The surface covered by this nanobody lay on a Sigma-70 family RNA polymerase sigma factor from Eubacteriales, possibly a single domain of the protein. Formed by helices and adjoining loops, it offered a tryptophan and a tyrosine among acidic side chains, together with a helical stretch rich in arginine. All structures and binding outcomes described here were computed, and none was measured.

Target sequence: MENTLCDRSCFNREAALDRMRQVMCNELTDWQREVLQAVYFEGKTQAELANEYGKNRSTICRTLRRAEDRLRRFLKY

Starting nanobody sequence: EVQLVESGGGVVQPGGSLRLSCVASRITVRDDPMAWYRQTPGNQRDWLATIYDEDKLKYADSVKGRFTVSRDNAKNTVYLQMNSLRPEDTALYYCRDDDWDYWGQGTLVTVSS

Backbone model:
Amino acid sequence: MENTLCDRSCFNREAALDRMRQVMCNELTDWQREVLQAVYFEGKTQAELANEYGKNRSTICRTLRRAEDRLRRFLKY
Amino acid sequence: EVQLVESGGGVVQPGGSLRLSCVASRITVRDDPMAWYRQTPGNQRDWLATIYDEDKLKYADSVKGRFTVSRDNAKNTVYLQMNSLRPEDTALYYCRDDDWDYWGQGTLVTVSS
Repeated sequence: MENTLCDRSCFNREAALDRMRQVMCNELTDWQREVLQAVYFEGKTQAELANEYGKNRSTICRTLRRAEDRLRRFLKY
Repeated sequence: EVQLVESGGGVVQPGGSLRLSCVASRITVRDDPMAWYRQTPGNQRDWLATIYDEDKLKYADSVKGRFTVSRDNAKNTVYLQMNSLRPEDTALYYCRDDDWDYWGQGTLVTVSS
């Protein structure tokens, strides 16, 4: 099964991003979405996020994994 | 089991103030973003404020300047200080752990003369 965020043709990129945004809005908590958006769309490292929010790096890592697992569950095809 | 228990609700006159508390168990409020929401009958829950850290706070425009979120890590408690209350602030107020996605039972605030 191919990851829709990687190695996709340019014709499908905007539709895939729009579907991912819909799942992010509907199925993630605000925090989970904030972390995932910062890392994948804003290019922040997990260490930068941890420092910005006064959190341990492990907290950011856990949150990101939880957000990814929820996206994967709802984006599977 | 994780519990979030809100308290501090009550009846207050317009222009008054209330301080809500949310005591957490089995989680550490310092570790997770903690948020406040409110709900009127027949409506969805409205986000009000989130505390990520003492210097990283976010507020909905409808309450910015009137409400302040804070926490006491030693007591594992999050607070919502509500000032200049209006009848439109009458609602059931909820605390939420915004990472684990747990909710408290709510505490009722009534603003009426």

Residues were numbered sequentially along each chain, without an antibody numbering scheme. In the starting model, the binder's CDR1 and CDR2 loops met target Trp31 and the segment from Glu52 to Lys55. Its aspartate-rich CDR3 reached from target Thr29 and Trp31 to Arg62, Arg66 and Arg70.

The p.Asp32Asn variant was predicted to bind less tightly than the starting design. In CDR1, binder Asp32 had formed a salt bridge with target Arg62. Asparagine has nearly the same shape but no charge, so the loss of that pairing was a plausible cause, although the variant could not be placed reliably on the target.

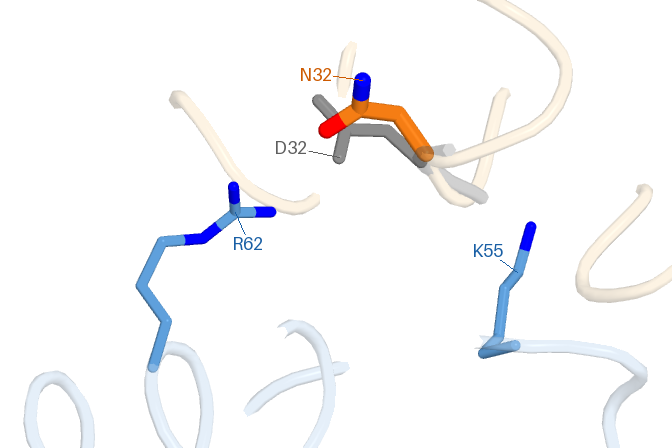
Binder p.Asp32Asn is overlaid on the earlier pose near target Lys55 and Arg62, with the old side chain in gray, the new one in orange and target residues in blue. Each close-up shows one of several predicted models, with close polar atoms joined by dashes; only those that persist from model to model count as bonds in the text.

Compared with the starting design, p.Tyr52Trp/p.Lys56Tyr/p.Asp98Glu/p.Asp99Asn was computed to be worse. Binder Lys56 had paired with target Glu52, and binder Asp99 with target Arg62 and Arg66; both charges were now gone. The other two substitutions enlarged side chains that had rested against target Trp31. No dependable arrangement emerged, and lost charge could not be separated from possible crowding.

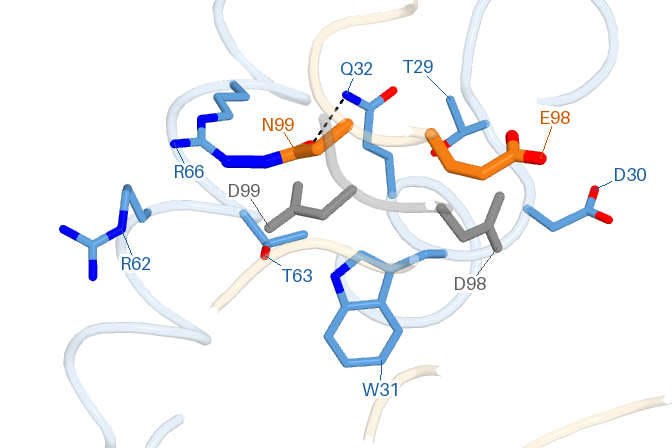
Binder p.Asp98Glu/p.Asp99Asn is shown with target residues including Asp30, Trp31, Arg62 and Arg66.

In the starting binder, p.Asp101Ile reduced predicted binding. Binder Asp101, in CDR3, had lain against target Thr29 and formed a salt bridge with Arg70. The position of the isoleucine remained uncertain, but its branched hydrocarbon side chain presumably offered little to replace the attraction to the arginine.

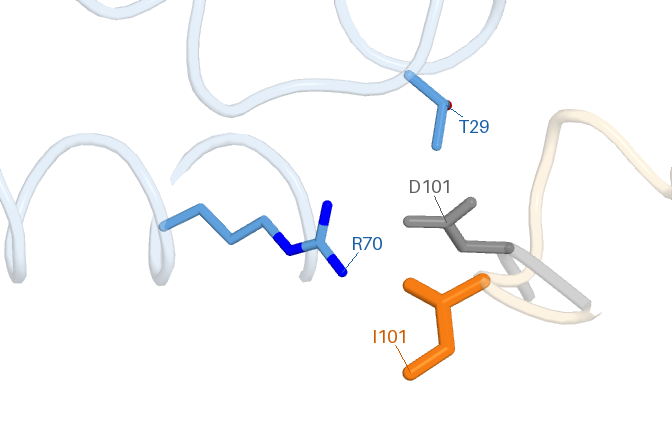
Binder p.Asp101Ile is superimposed on the earlier pose beside target Thr29 and Arg70.

With p.Trp100Tyr introduced, modelled affinity held steady. Binder Trp100, in CDR3, had leaned on target Arg66, and tyrosine kept that contact while adding a hydrogen bond to the same residue. The new bond may have offset the smaller ring surface. The starting design remained the best design so far.

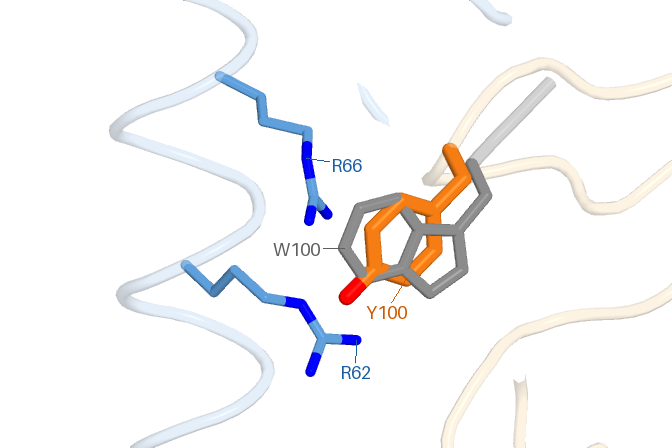
Binder p.Trp100Tyr is shown with target Arg62 and Arg66.

The p.Tyr52Val mutant looked like a step backward in the predictions. In CDR2, binder Tyr52 had nestled against target Trp31 and Tyr53 and made a backbone hydrogen bond to Lys55. The model gave valine no trustworthy placement; so short a side chain probably could not span the two aromatic residues.

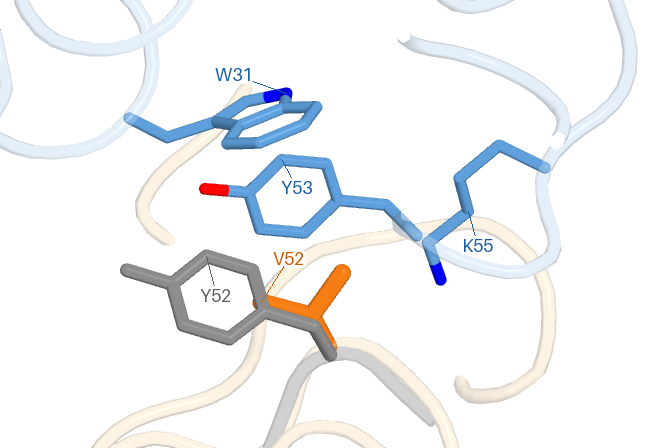
Binder p.Tyr52Val is laid onto the earlier pose among target Trp31, Tyr53 and Lys55.

As a result of p.Pro33Val/p.Asp53Ser/p.Asp55Thr/p.Asp101Tyr, predicted affinity increased. Binder Val33 preserved the contact of proline with target Trp31 and also reached Lys55. Binder Ser53 stayed against target Gly54 and added a hydrogen bond to the backbone of target Tyr53. Binder Thr55 grazed target Gly54, where aspartate had made no steady contact. Binder Tyr101 lay against target Arg70 in place of the salt bridge, an arrangement that suits an aromatic ring and a flat guanidinium group.

Elsewhere, binder Arg30 lost its backbone hydrogen bond to target Lys55, and binder Lys56 its salt bridge with target Glu52, while a like-charge approach between binder Arg71 and target Lys55 disappeared. Removing two CDR2 aspartates near a partly acidic surface may have helped, but no single substitution could be credited. All four were carried forward.

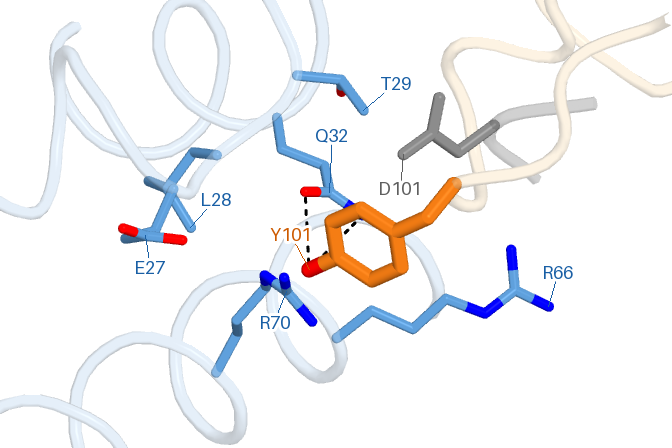
Binder p.Asp101Tyr is shown with target residues including Thr29, Gln32, Arg66 and Arg70.

The p.Tyr52Arg/p.Lys56Arg/p.Arg96Asp/p.Tyr101Phe variant was predicted to bind far less tightly than the best design so far. It replaced the binder ring that had contacted target Trp31 and Tyr53 with a charged chain. It also reversed the charge of binder residue 96, which had touched target Thr29, next to the acidic Asp30. Either change seemed more disruptive than the conservative ones facing target Tyr53 and Arg70, but the complex was too uncertain, and the changes too entangled, to assign a cause.

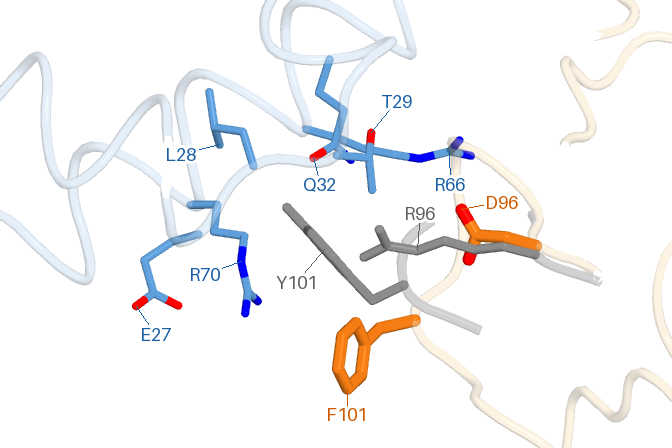
Binder p.Arg96Asp/p.Tyr101Phe is overlaid on the earlier pose with target residues including Glu27, Thr29 and Arg70.

Against the best design so far, p.Trp100Tyr was computed to be about equivalent. Either ring rested on target Arg66, this time without a hydrogen bond from tyrosine. Hydrogen bonds appeared between binder Lys58 and target Tyr53, and between binder Asp98 and the backbone of target Trp31, but brought no evident advantage. Tryptophan was retained.

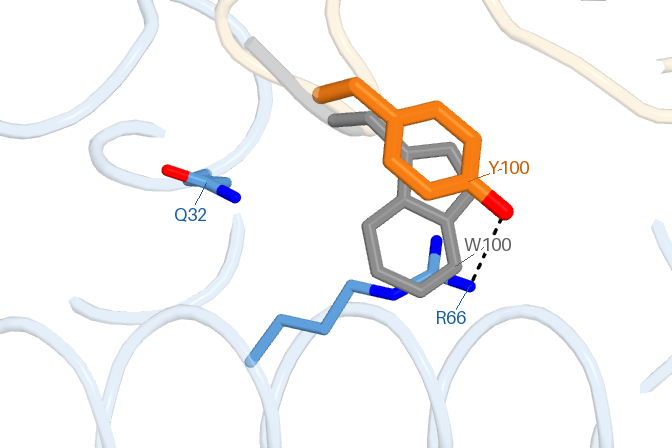
Binder p.Trp100Tyr is shown beside target Gln32 and Arg66.

In this binder, p.Tyr52Met/p.Ser53Met/p.Asp99Trp/p.Trp100Gln sharply reduced predicted binding. Binder Ser53 had hydrogen-bonded to the backbone of target Tyr53, and binder Asp99 to target Trp31 and Thr63; both small polar residues became bulky ones. The binder also gave up its rings at positions 52 and 100, which had covered target Trp31, Tyr53 and Arg66. No convincing pose was found, perhaps because both CDR2 and CDR3 had lost their fit.

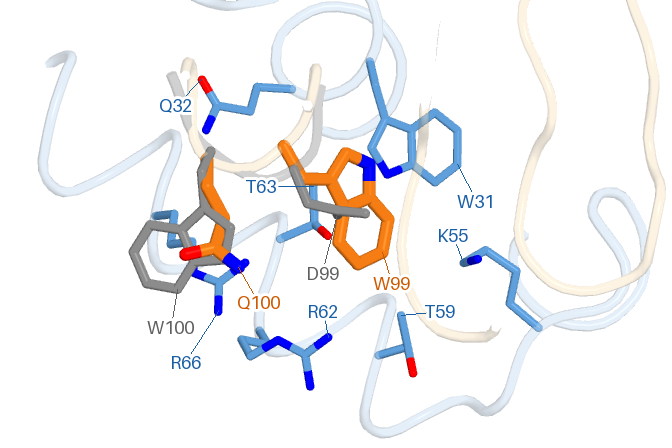
Binder p.Asp99Trp/p.Trp100Gln is superimposed on the earlier pose with target residues including Trp31, Arg62, Thr63 and Arg66.

With p.Asp98Leu introduced, expected affinity was essentially unchanged. Binder Asp98 had held a negative charge close to target Asp30. Leucine removed it while keeping the backbone hydrogen bond to target Thr29 and the packing against Thr29 and Trp31. Binder Tyr52 gained a hydrogen bond to target Glu34, but binder Arg96 left target Thr29 and binder Arg71 approached the like charge of target Lys55. Relieving the acidic repulsion was apparently not enough, and leucine was not kept.

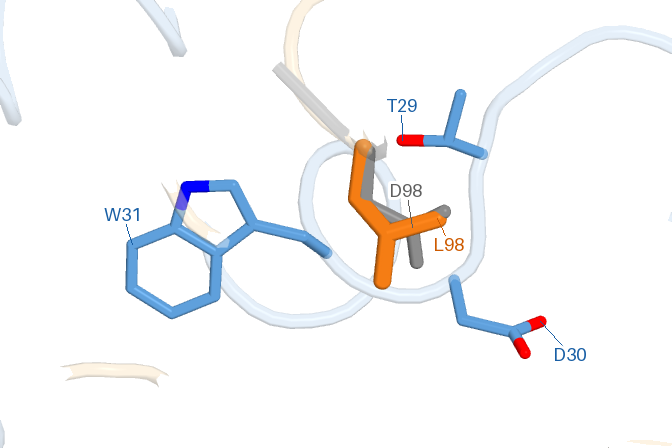
Binder p.Asp98Leu is shown with target Thr29, Asp30 and Trp31.

The p.Arg96Lys mutant emerged from the modelling as an improvement. In CDR3, binder Arg96 had packed against target Thr29, whereas lysine only brushed it, so the local contacts did not explain the gain. A slimmer side chain of the same charge may have let the loops settle differently: binder Tyr52, Lys58 and Asp98 gained hydrogen bonds to target Glu34, Tyr53 and the Trp31 backbone, respectively, although Asp98 lost its packing against target Thr29. The substitution was carried forward.

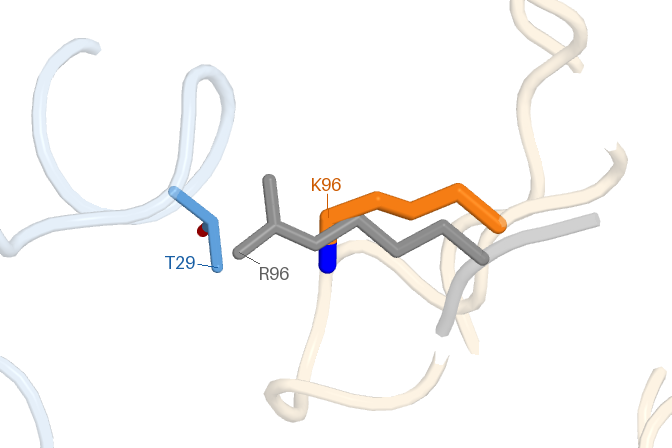
Binder p.Arg96Lys is shown next to target Thr29.

Following p.Trp100Tyr in this new background, predicted affinity held. Binder Trp100 had lain against target Arg66, while tyrosine merely skimmed Arg66 and Thr29. Among other shifts, binder Asp99 gained a salt bridge with target Arg62 and lost a hydrogen bond to target Trp31. The exchanges appeared to balance, and tryptophan stayed.

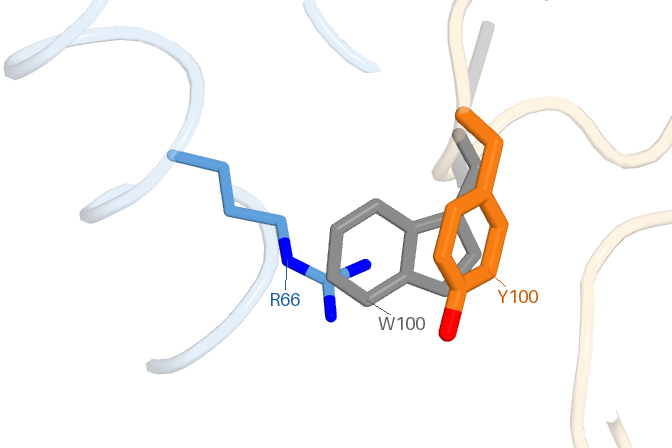
Binder p.Trp100Tyr is shown alongside target Arg66.

The p.Asp98Arg variant was predicted to bind much less tightly than the best design so far. Binder Asp98 had fitted against target Trp31 and hydrogen-bonded to its backbone. A positive charge might have seemed suited to the neighbouring target Asp30, yet the variant had no well-defined binding mode. Arginine may have been too long for the site, and its side chain cannot accept a hydrogen bond from a backbone amide.

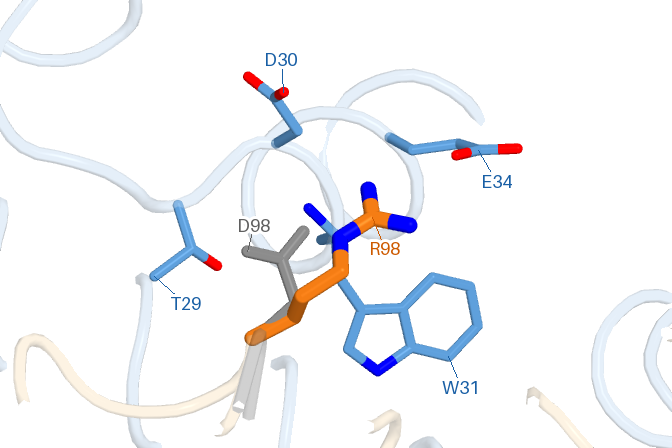
Binder p.Asp98Arg is shown with target Thr29, Asp30, Trp31 and Glu34.

Relative to the best design so far, p.Asp98Gln was computed to be better. Binder Gln98 hydrogen-bonded to the backbone of both target Asp30 and Trp31, where aspartate had reached only the latter. It kept the backbone hydrogen bond to target Thr29 and packed against Thr29 and Trp31, although binder Asp99 lost its bond to target Trp31. Because leucine had removed the charge without benefit in an earlier background, the gain probably came from combining neutrality with hydrogen bonding. Glutamine was carried forward.

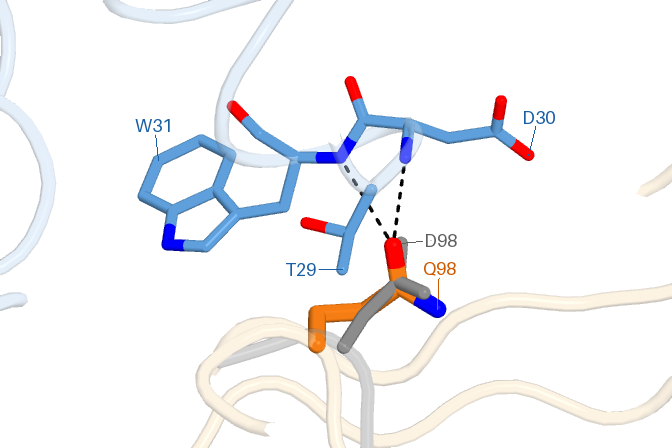
Binder p.Asp98Gln is shown beside target Thr29, Asp30 and Trp31.

In the resulting binder, p.Lys56Asp greatly weakened predicted binding. Binder Lys56, in CDR2, had rested along target Tyr53, even after its salt bridge with Glu52 had gone. The variant could not be positioned with confidence, but aspartate would offer less packing surface and could be repelled by target Glu52.

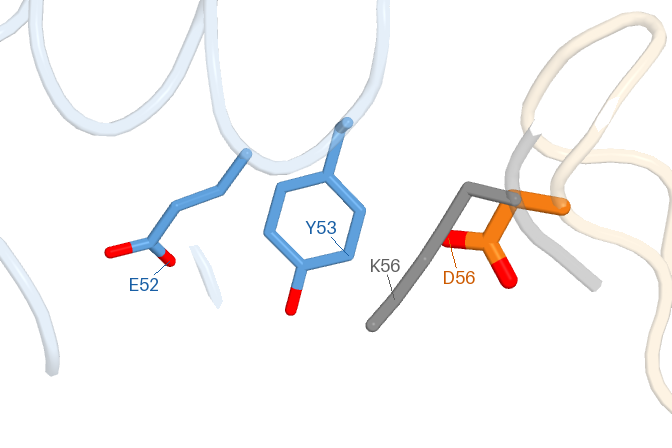
Binder p.Lys56Asp is shown with target Glu52 and Tyr53.

With p.Asp31Glu introduced, computed affinity stayed about the same. Binder residue 31, in CDR1, made a backbone hydrogen bond to target Lys55 both before and after. A main-chain contact would be expected to tolerate a slightly longer side chain of the same charge. The substitution was not adopted.

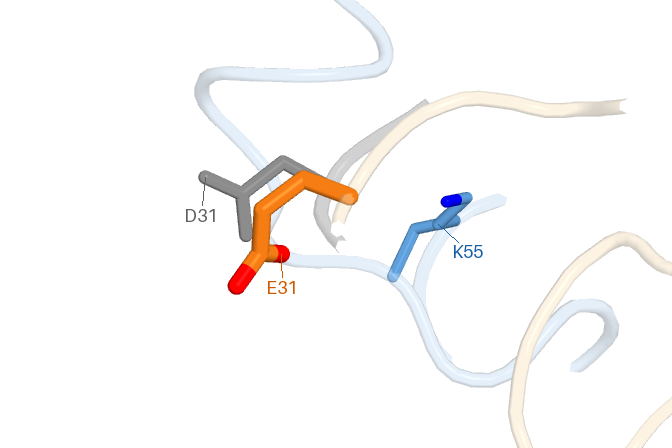
Binder p.Asp31Glu is shown near target Lys55.

The best design overall carried p.Pro33Val/p.Asp53Ser/p.Asp55Thr/p.Arg96Lys/p.Asp98Gln/p.Asp101Tyr. It was predicted to bind far better than the starting nanobody, and its interface was modelled with moderate confidence.

Final nanobody sequence: EVQLVESGGGVVQPGGSLRLSCVASRITVRDDVMAWYRQTPGNQRDWLATIYSETKLKYADSVKGRFTVSRDNAKNTVYLQMNSLRPEDTALYYCKDQDWYYWGQGTLVTVSS

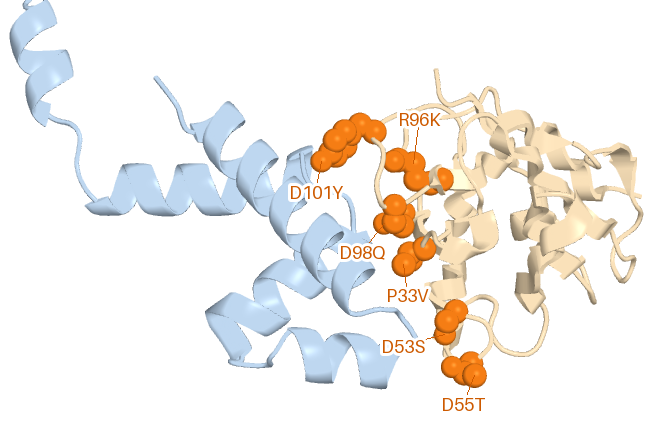
The whole final complex is shown with the target in pale blue, the binder in pale orange and the side chains that differ from the start as orange spheres.

Overall, the predictions favored a binder that surrounded target Trp31 with residues 33, 52 and 98. They preferred tyrosine at binder position 52, spanning target Trp31 and Tyr53, and the neutral amide of glutamine at 98, bonding to the target backbone. Lysine was favored at binder positions 56, against target Tyr53, and 96, at the margin of the contact. Binder Tyr37 and Lys58 engaged target Asp30 and Glu34 but were never varied. Facing the target's arginines, tryptophan and tyrosine served about equally at binder position 100. Binder Tyr101 packed against target Arg70, although it was supported only as part of a group with Val33, Ser53 and Thr55.

The predictions disfavored a short aliphatic residue at binder position 52 or 101, asparagine in place of Asp32 and, most strongly, aspartate at 56 or arginine at 98. Designs that replaced binder Asp99 also fared worse, though always with other substitutions present, so keeping it remained the cautious choice.